The starting design is a helical minibinder of 83 residues, set against a DUF6415 family natural product biosynthesis protein from Streptomyces.

Target: MDRPPAATLDLVQRVSIDAVTISETISQALSMGVTPLDLDALVELDEELREHIALLLPEACETARHLAPADADVHRLRTRLSGIDQEARLPLPRVVFLAHVQVQLLARDCQWLLARHTAEGGR

Starting binder: MFLEDKIEFLFEFVKKAFKFIESEKPKNKIKVIKEIIKYLEKQIELAERIKDEFDKEEAEELIKILKELIEAFKKILKKLKED

Modelled complex:
Amino acid sequence: MDRPPAATLDLVQRVSIDAVTISETISQALSMGVTPLDLDALVELDEELREHIALLLPEACETARHLAPADADVHRLRTRLSGIDQEARLPLPRVVFLAHVQVQLLARDCQWLLARHTAEGGR
Amino acid sequence: MFLEDKIEFLFEFVKKAFKFIESEKPKNKIKVIKEIIKYLEKQIELAERIKDEFDKEEAEELIKILKELIEAFKKILKKLKED
């Protein structure tokens, strides 16, 4: 039987997700301090964070789909995933303060998604 | 969890918003506050969609907090326009 095992498919998925690059984007966004402000830099981070969320979110949603739906923790997980998906669909505000706020929100969501990916996929 | 993370973010949002507004010129303060209110209204729209799907009680508490913040910014806006 030459069908790859589930652990092999999981590994292939992890190789296509560059956790180092995602972590660096998250760090840049979260460490961008009270002295913003280059809207062009925020636009670039926004685009990168949305791409990273698009890579991480489907895996998290698939994992959540297989959990017991009556569990209150599963309901909270699914709510958070739905919220991340909808937040990532909002256009970036062009007021520098609000753009910075949105980038920080996306970075927090991306960080949470990456932590789940690492915990679930690395074992 | 979802609600706790959003509330923490909202506290940071409020602190940063006041610092930013205080550093702006008066005519820009009104513009910025209007955009903040619009942004908060969009967050209510997102919470309303989640409420209908999954966790109604947490979404309702978040919506209550967001509405209170909007009212606070509307009061500031009214004060600035009276000048």
């Amino acid at each position: 039987m030459d069908r790859p095992p589930a652990a092999t498919l999981d590994l292939v998925q992890r190789v296509s997700i560059d956790a180092v690059t995602i972590s660096e984007t998250i760090s840049q966004a979260l460490s961008m301090g009270v002295t913003p402000l280059d809207l062009d830099a925020l636009v670039e981070l926004d685009e990168e964070l949305r791409e990273h969320i698009a890579l991480l979110l489907p895996e998290a949603c698939e994992t959540a789909r297989h959990l017991a739906p009556a569990d209150a923790d599963v309901h909270r997980l699914r709510t958070r995933l739905s919220g991340i998906d909808q937040e990532a669909r909002l256009p970036l505000p062009r007021v520098v303060f609000l753009a910075h706020v949105q980038v920080q929100l996306l970075a927090r969501d991306c960080q949470w998604l990456l932590a789940r990916h690492t915990a679930e996929g690395g074992r | 969890m979802f609600l706790e993370d959003k509330i923490e973010f909202l506290f940071e949002f409020v602190k940063k918003a006041f610092k930013f507004i205080e550093s702006e010129k008066p005519k820009n303060k009104i513009k910025v506050i209007k955009e903040i209110i619009k942004y908060l209204e969009k967050q209510i729209e997102l919470a309303e969609r989640i409420k209908d799907e999954f966790d109604k009680e947490e979404a309702e508490e978040l919506i209550k907090i967001l509405k209170e913040l909007i009212e606070a910014f509307k009061k500031i806006l009214k004060k600035l326009k009276e000048d």

The binder's first two helices form most of the interface. On helix 1, F9 and F13 cover a hydrophobic stretch including the target's F97, V101 and L105, while D5 and K6 pair with target R80 and E87. Helix 2 runs from target V95 past Q86 to T79. Every structure and binding outcome here comes from a predictive model, and none is measured. Each step makes swaps in the binder and is compared with the parent sequence, the best design so far.

Problem. True or false: F20V+F54A is predicted to outperform the parent sequence.

Solution. False, it is predicted to underperform. In the parent, F20 rests on target F97, and F54 on target R78, T79 and S82. Shrinking both rings may remove too much buried surface, but the variant has no reliable placement to check this against. The parent stays.

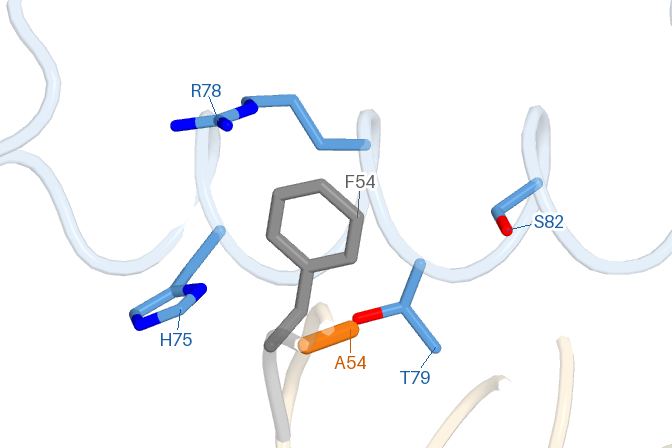
F54A near target H75, R78, T79 and S82, with the old side chain gray, the new one orange and target residues blue. In every panel, a dashed line is a polar contact in that particular model; some don't hold up in repeat predictions, and the text doesn't count them.

Problem. Suppose K6R+K16N is introduced. What happens to predicted binding?

Solution. It improves greatly. R6 keeps the lysine's salt bridge to target E87, adds another to D109 and lies against L105, plausibly because arginine spreads its charge over a broad, flat group. N16 gives up a hydrogen bond to target Q104 but touches V34 as well as F97. Binder D5 also gains a salt bridge to target R108. The swaps share the credit, and both carry forward.

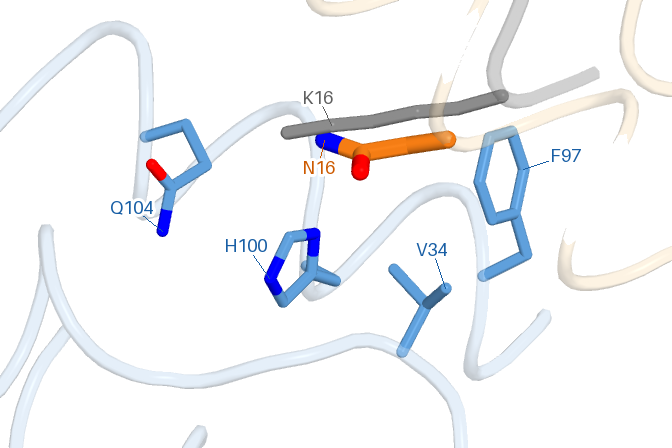
K16N beside target V34, F97, H100 and Q104.

Problem. Does V32L+I50V+F54A+K56D make the binder bind better in the model?

Solution. Yes, predicted binding goes up. The longer L32 reaches target F97, which valine did not steadily touch. V50 and D56 settle against target T79, and A54 keeps that contact while losing those with H75 and S82. So F54A can belong to an improved design, although its own effect is unknown. All four swaps enter the parent sequence.

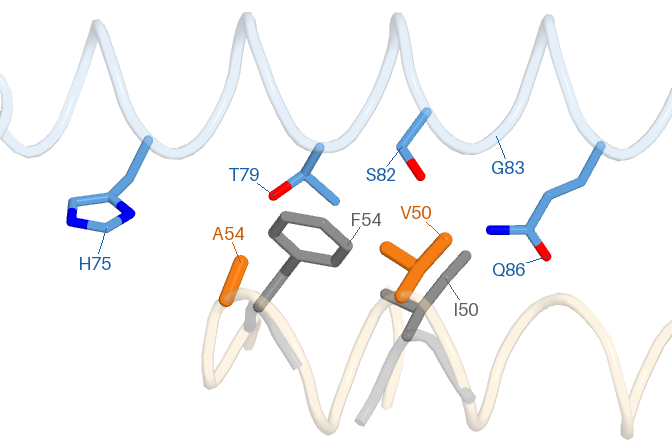
F54A and I50V among target H75, T79, S82, G83 and Q86.

Problem. Is F9Y+F13I+N16Q+Y39I a predicted gain of affinity?

Solution. No, it sharply reduces predicted affinity, and no dependable binding pose emerges. In the parent, F9, F13 and Y39 converge on target V101, Y39 hydrogen-bonds to Q102, and N16 touches V34 and F97. Removing two rings and adding a hydroxyl to the third may disrupt this hydrophobic core, though no single swap can be blamed.

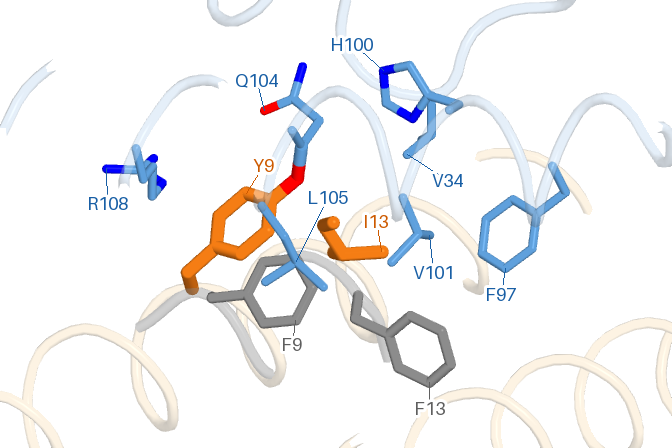
F9Y and F13I facing target F97, V101, L105, R108 and their neighbors.

Problem. Can you tell me whether F2Y+L46V loses or gains predicted affinity?

Solution. It gains. Where F2 touched only target R80, Y2 also covers T79 and G83, a partly polar surface that may suit tyrosine. The shorter V46 keeps target Q86 but leaves E87 and L90. Target E87 now hydrogen-bonds to binder Q43 and loses its salt bridge to R6. Both swaps join the parent sequence.

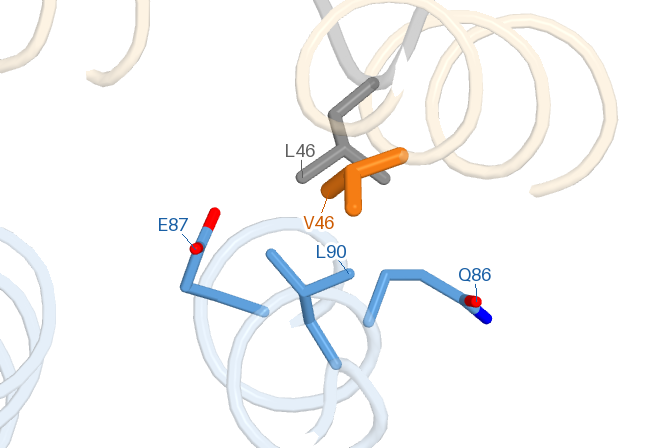
L46V next to target Q86, E87 and L90.

Problem. Could you say whether, after F20V+R49K, the binder is expected to attach better?

Solution. No, it is expected to attach about as before. V20 still touches target F97, although binder L32 loses hold of it. K49 lies on target Q86 without arginine's hydrogen bond. Neither the ring nor that bond appears essential here, and the parent is retained.

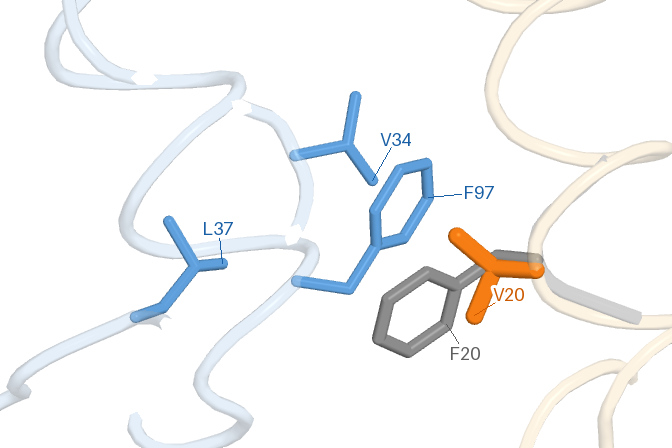
F20V with target V34, L37 and F97.

Problem. True or false: A17M+V50L would beat the parent sequence in the model.

Solution. False, it is predicted to fall far short. M17 touches target F97, as alanine did, while L50 keeps S82 but trades Q86 for G83. On helix 1, Y2 leaves target T79 and D5 loses its backbone hydrogen bond to R108. The extra bulk may be nudging the binder out of position.

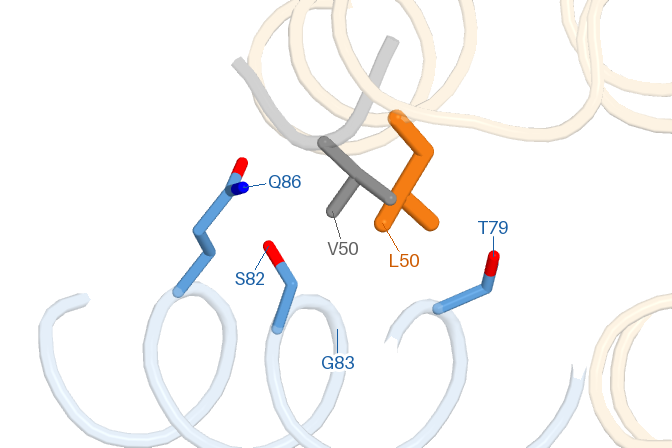
V50L against target T79, S82, G83 and Q86.

Problem. Suppose the binder takes R6Y+I36L. How does modelled binding respond?

Solution. It weakens severely, leaving the binder's position uncertain. Tyrosine cannot reproduce R6's salt bridge to target D109, and leucine changes the shape that I36 presents to target F97. The lost charge is a reasonable suspect, but the effects cannot be separated.

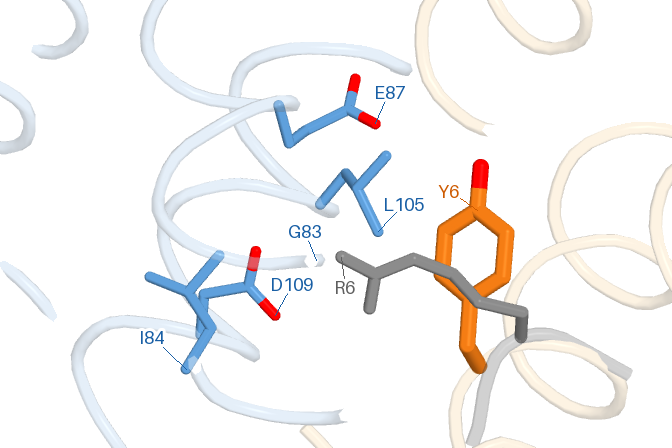
R6Y, laid onto the parent's pose, near target G83, I84, E87, L105 and D109.

Problem. Does A17M+E53T help predicted binding?

Solution. No, the model has it binding worse. M17 again touches target F97, while binder L32 loses that contact. E53 hydrogen-bonded to target S82 and Q86, whereas the shorter T53 merely rests on S82. Those bonds may be worth more than relief from the nearby negative charge of target D85, though methionine could also contribute.

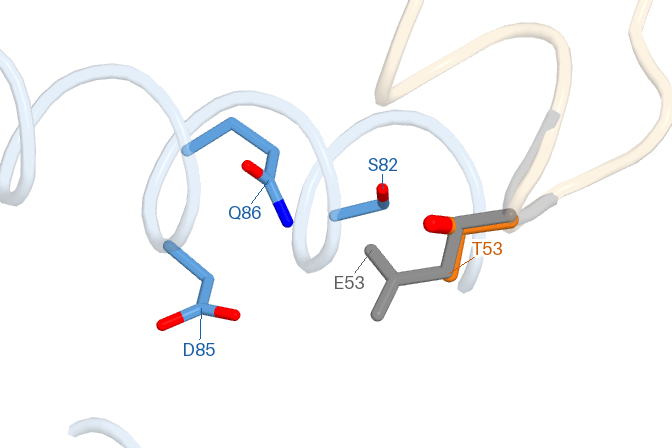
E53T beside target S82, D85 and Q86.

Problem. Is F13A+E82G expected to raise affinity?

Solution. No, it lowers predicted affinity. F13 spanned target F97 and V101, but alanine reaches only V101, which probably leaves a hydrophobic gap. Binder position 82, on helix 3, has no lasting target contact as either residue, so any effect there would be indirect.

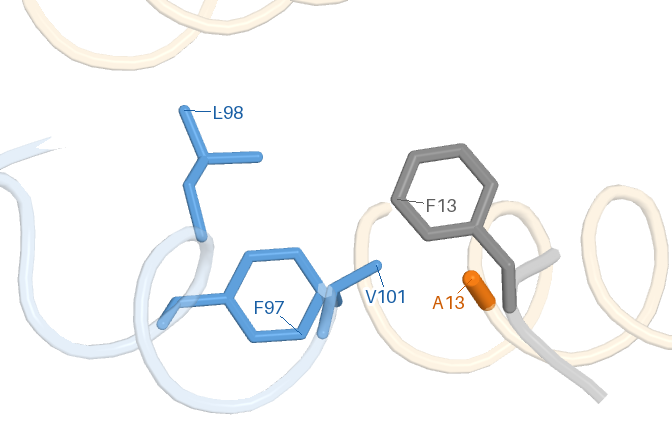
F13A facing target F97, L98 and V101.

Problem. Would you tell me whether D5E+E53N gains or loses affinity in the prediction?

Solution. It loses heavily. D5 bridged target R80 and R108, but the longer E5 pairs only with R80, and binder E8 loses its R108 salt bridge too. N53 keeps the hydrogen bond to target S82 without the one to Q86. Reach seems to matter alongside charge, though either swap could drive the loss.

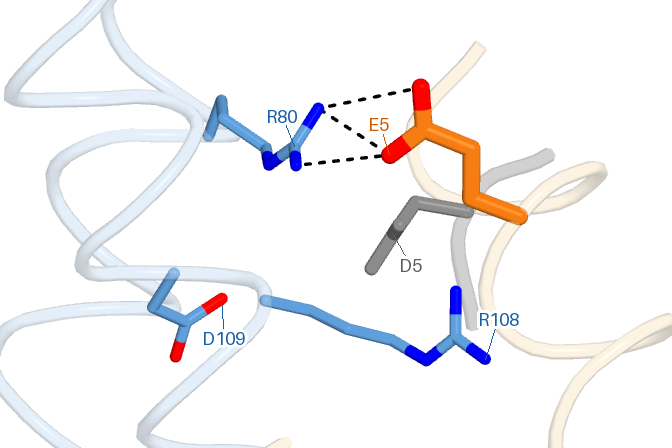
D5E among target R80, R108 and D109.

Problem. After A17G+E58R, is the binder predicted to attach better than before?

Solution. No, it is predicted to attach less well. Without alanine's methyl group, G17 only grazes target F97, and glycine tends to destabilize helices. On helix 3, E58 hardly met the target, while R58 presses against target R76, bringing positive charges together. Either could explain the decline.

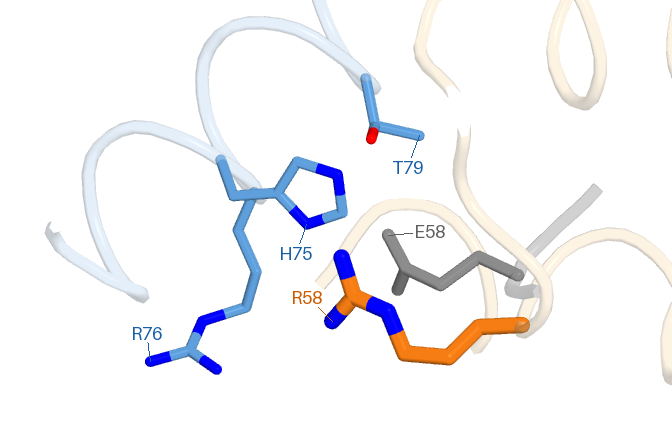
E58R near target H75, R76 and T79.

Problem. True or false: R6Q+F9L is expected to outdo the parent sequence.

Solution. False, it is expected to do far worse. Neutral Q6 has no stable contact, giving up target D109 and L105. L9 keeps target L105 and R108 but falls short of V101. Binder Y2 also slips from target R80 and G83, suggesting that this end of helix 1 loosens.

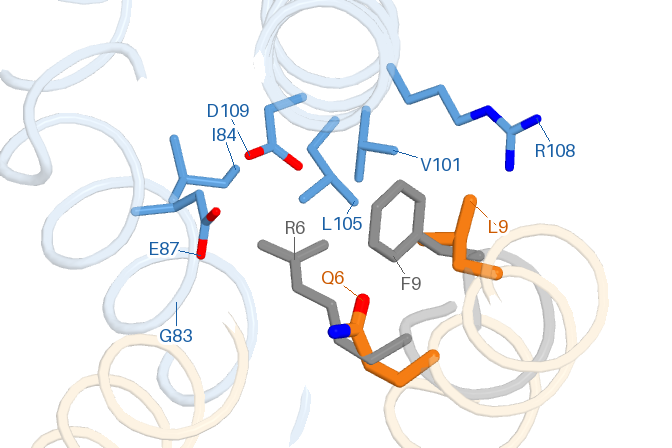
F9L and R6Q with target E87, V101, L105, R108, D109 and nearby residues.

Problem. Suppose Y2N+D55Q is made. What does the model expect of binding?

Solution. It expects weaker binding. Y2 covered target T79, R80 and G83, while the small N2 scarcely reaches R80, and binder D5 loses its salt bridge there. Loop position 55 only brushes target H75 before and after, making the missing ring the likelier cause.

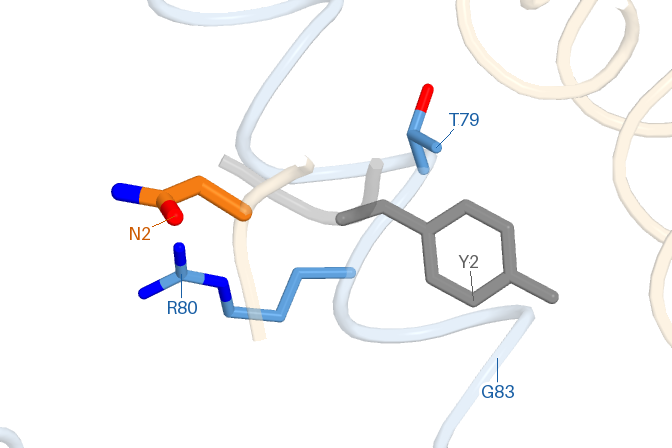
Y2N by target T79, R80 and G83.

Problem. Does R6E+D55L strengthen predicted binding?

Solution. No, predicted binding drops steeply. E6 finds a salt bridge with target R108 but abandons D109 and L105, and binder Y2 comes away from R80 and G83. L55 stays marginal at target H75. The acidic D109 and E87 probably make this pocket a poor home for another negative charge.

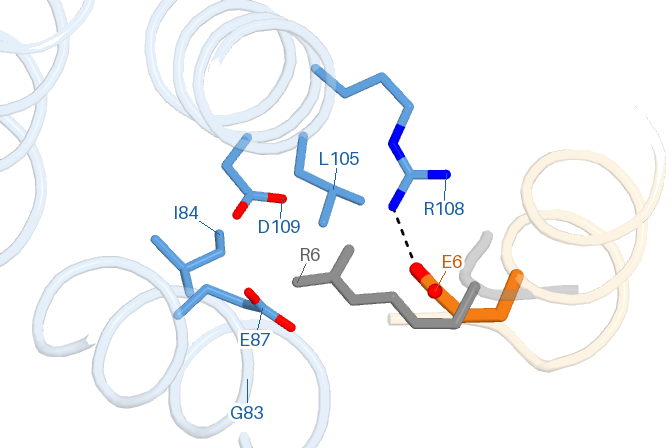
R6E among target G83, I84, E87, L105, R108 and D109.

Problem. Is I36T+V50T an affinity gain in the model?

Solution. No, it is a large predicted loss. T36 leaves target F97 and only skims L98. T50, though close to valine in size, shifts from target Q86 to G83 while keeping S82, as leucine did. Both swaps put hydroxyls where hydrocarbon sat, which may be costly to bury.

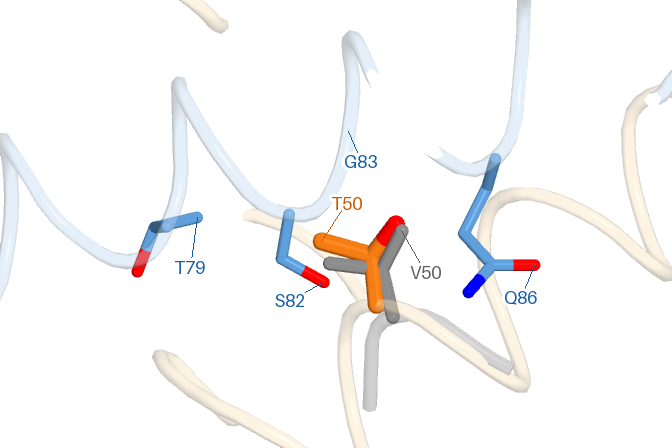
V50T against target T79, S82, G83 and Q86.

Problem. Can you say whether E35Y+V46T+R49H+D55N comes out with higher or lower predicted affinity?

Solution. It comes out lower. Y35 still touches target V95, N55 remains at the fringe of H75, and T46 adds L90 to its contact with Q86. H49 lacks arginine's hydrogen bond to target Q86, but so did the tolerated K49. Binder Q43 loses its bond to target E87 and V50 leaves Q86, yet the contacts point to no single cause.

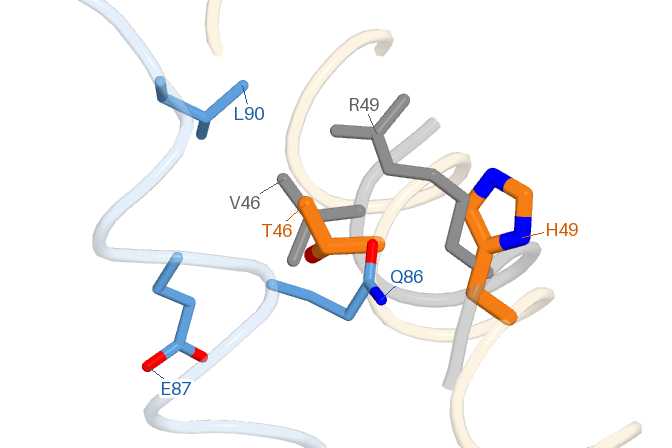
V46T and R49H beside target Q86, E87 and L90.

The best design overall comes from the fifth step and carries F2Y+K6R+K16N+V32L+L46V+I50V+F54A+K56D. It is predicted to bind far better than the start, with a confidently modelled interface.

Final binder: MYLEDRIEFLFEFVKNAFKFIESEKPKNKIKLIKEIIKYLEKQIEVAERVKDEADDEEAEELIKILKELIEAFKKILKKLKED

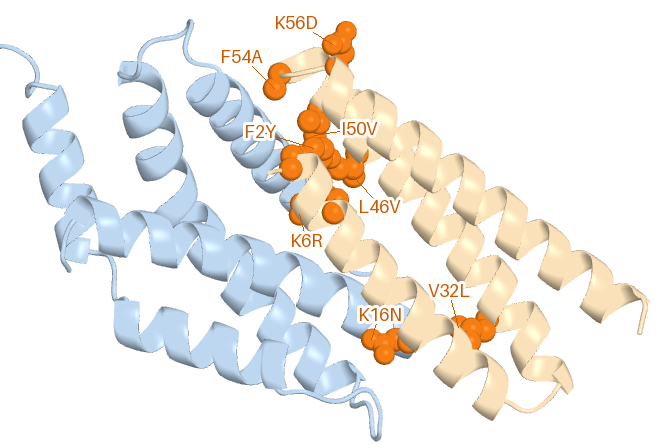
The final complex, with the target pale blue, the binder pale orange and side chains that differ from the start as orange spheres.

What does this target want? Since the swaps come in groups, each preference is an inference. The predictions favor a hydrophobic core over target F97, L98, V101 and L105, built from aromatic F9, F13 and Y39, aliphatic L32 and I36, and a small A17. Beside it they favor tyrosine at binder position 2, aspartate at 5 between target R80 and R108, and arginine at 6 facing D109. Along target T79 to Q86, they favor compact side chains at binder positions 46, 50 and 54, with E53 hydrogen-bonding to S82 and Q86. Positions 20 and 49 tolerate some change.

The predictions disfavor shrinking the core rings, removing or reversing the charge at 6, lengthening D5, placing methionine or glycine at 17, burying polar groups at 36 or 50, and setting a positive charge against target R76.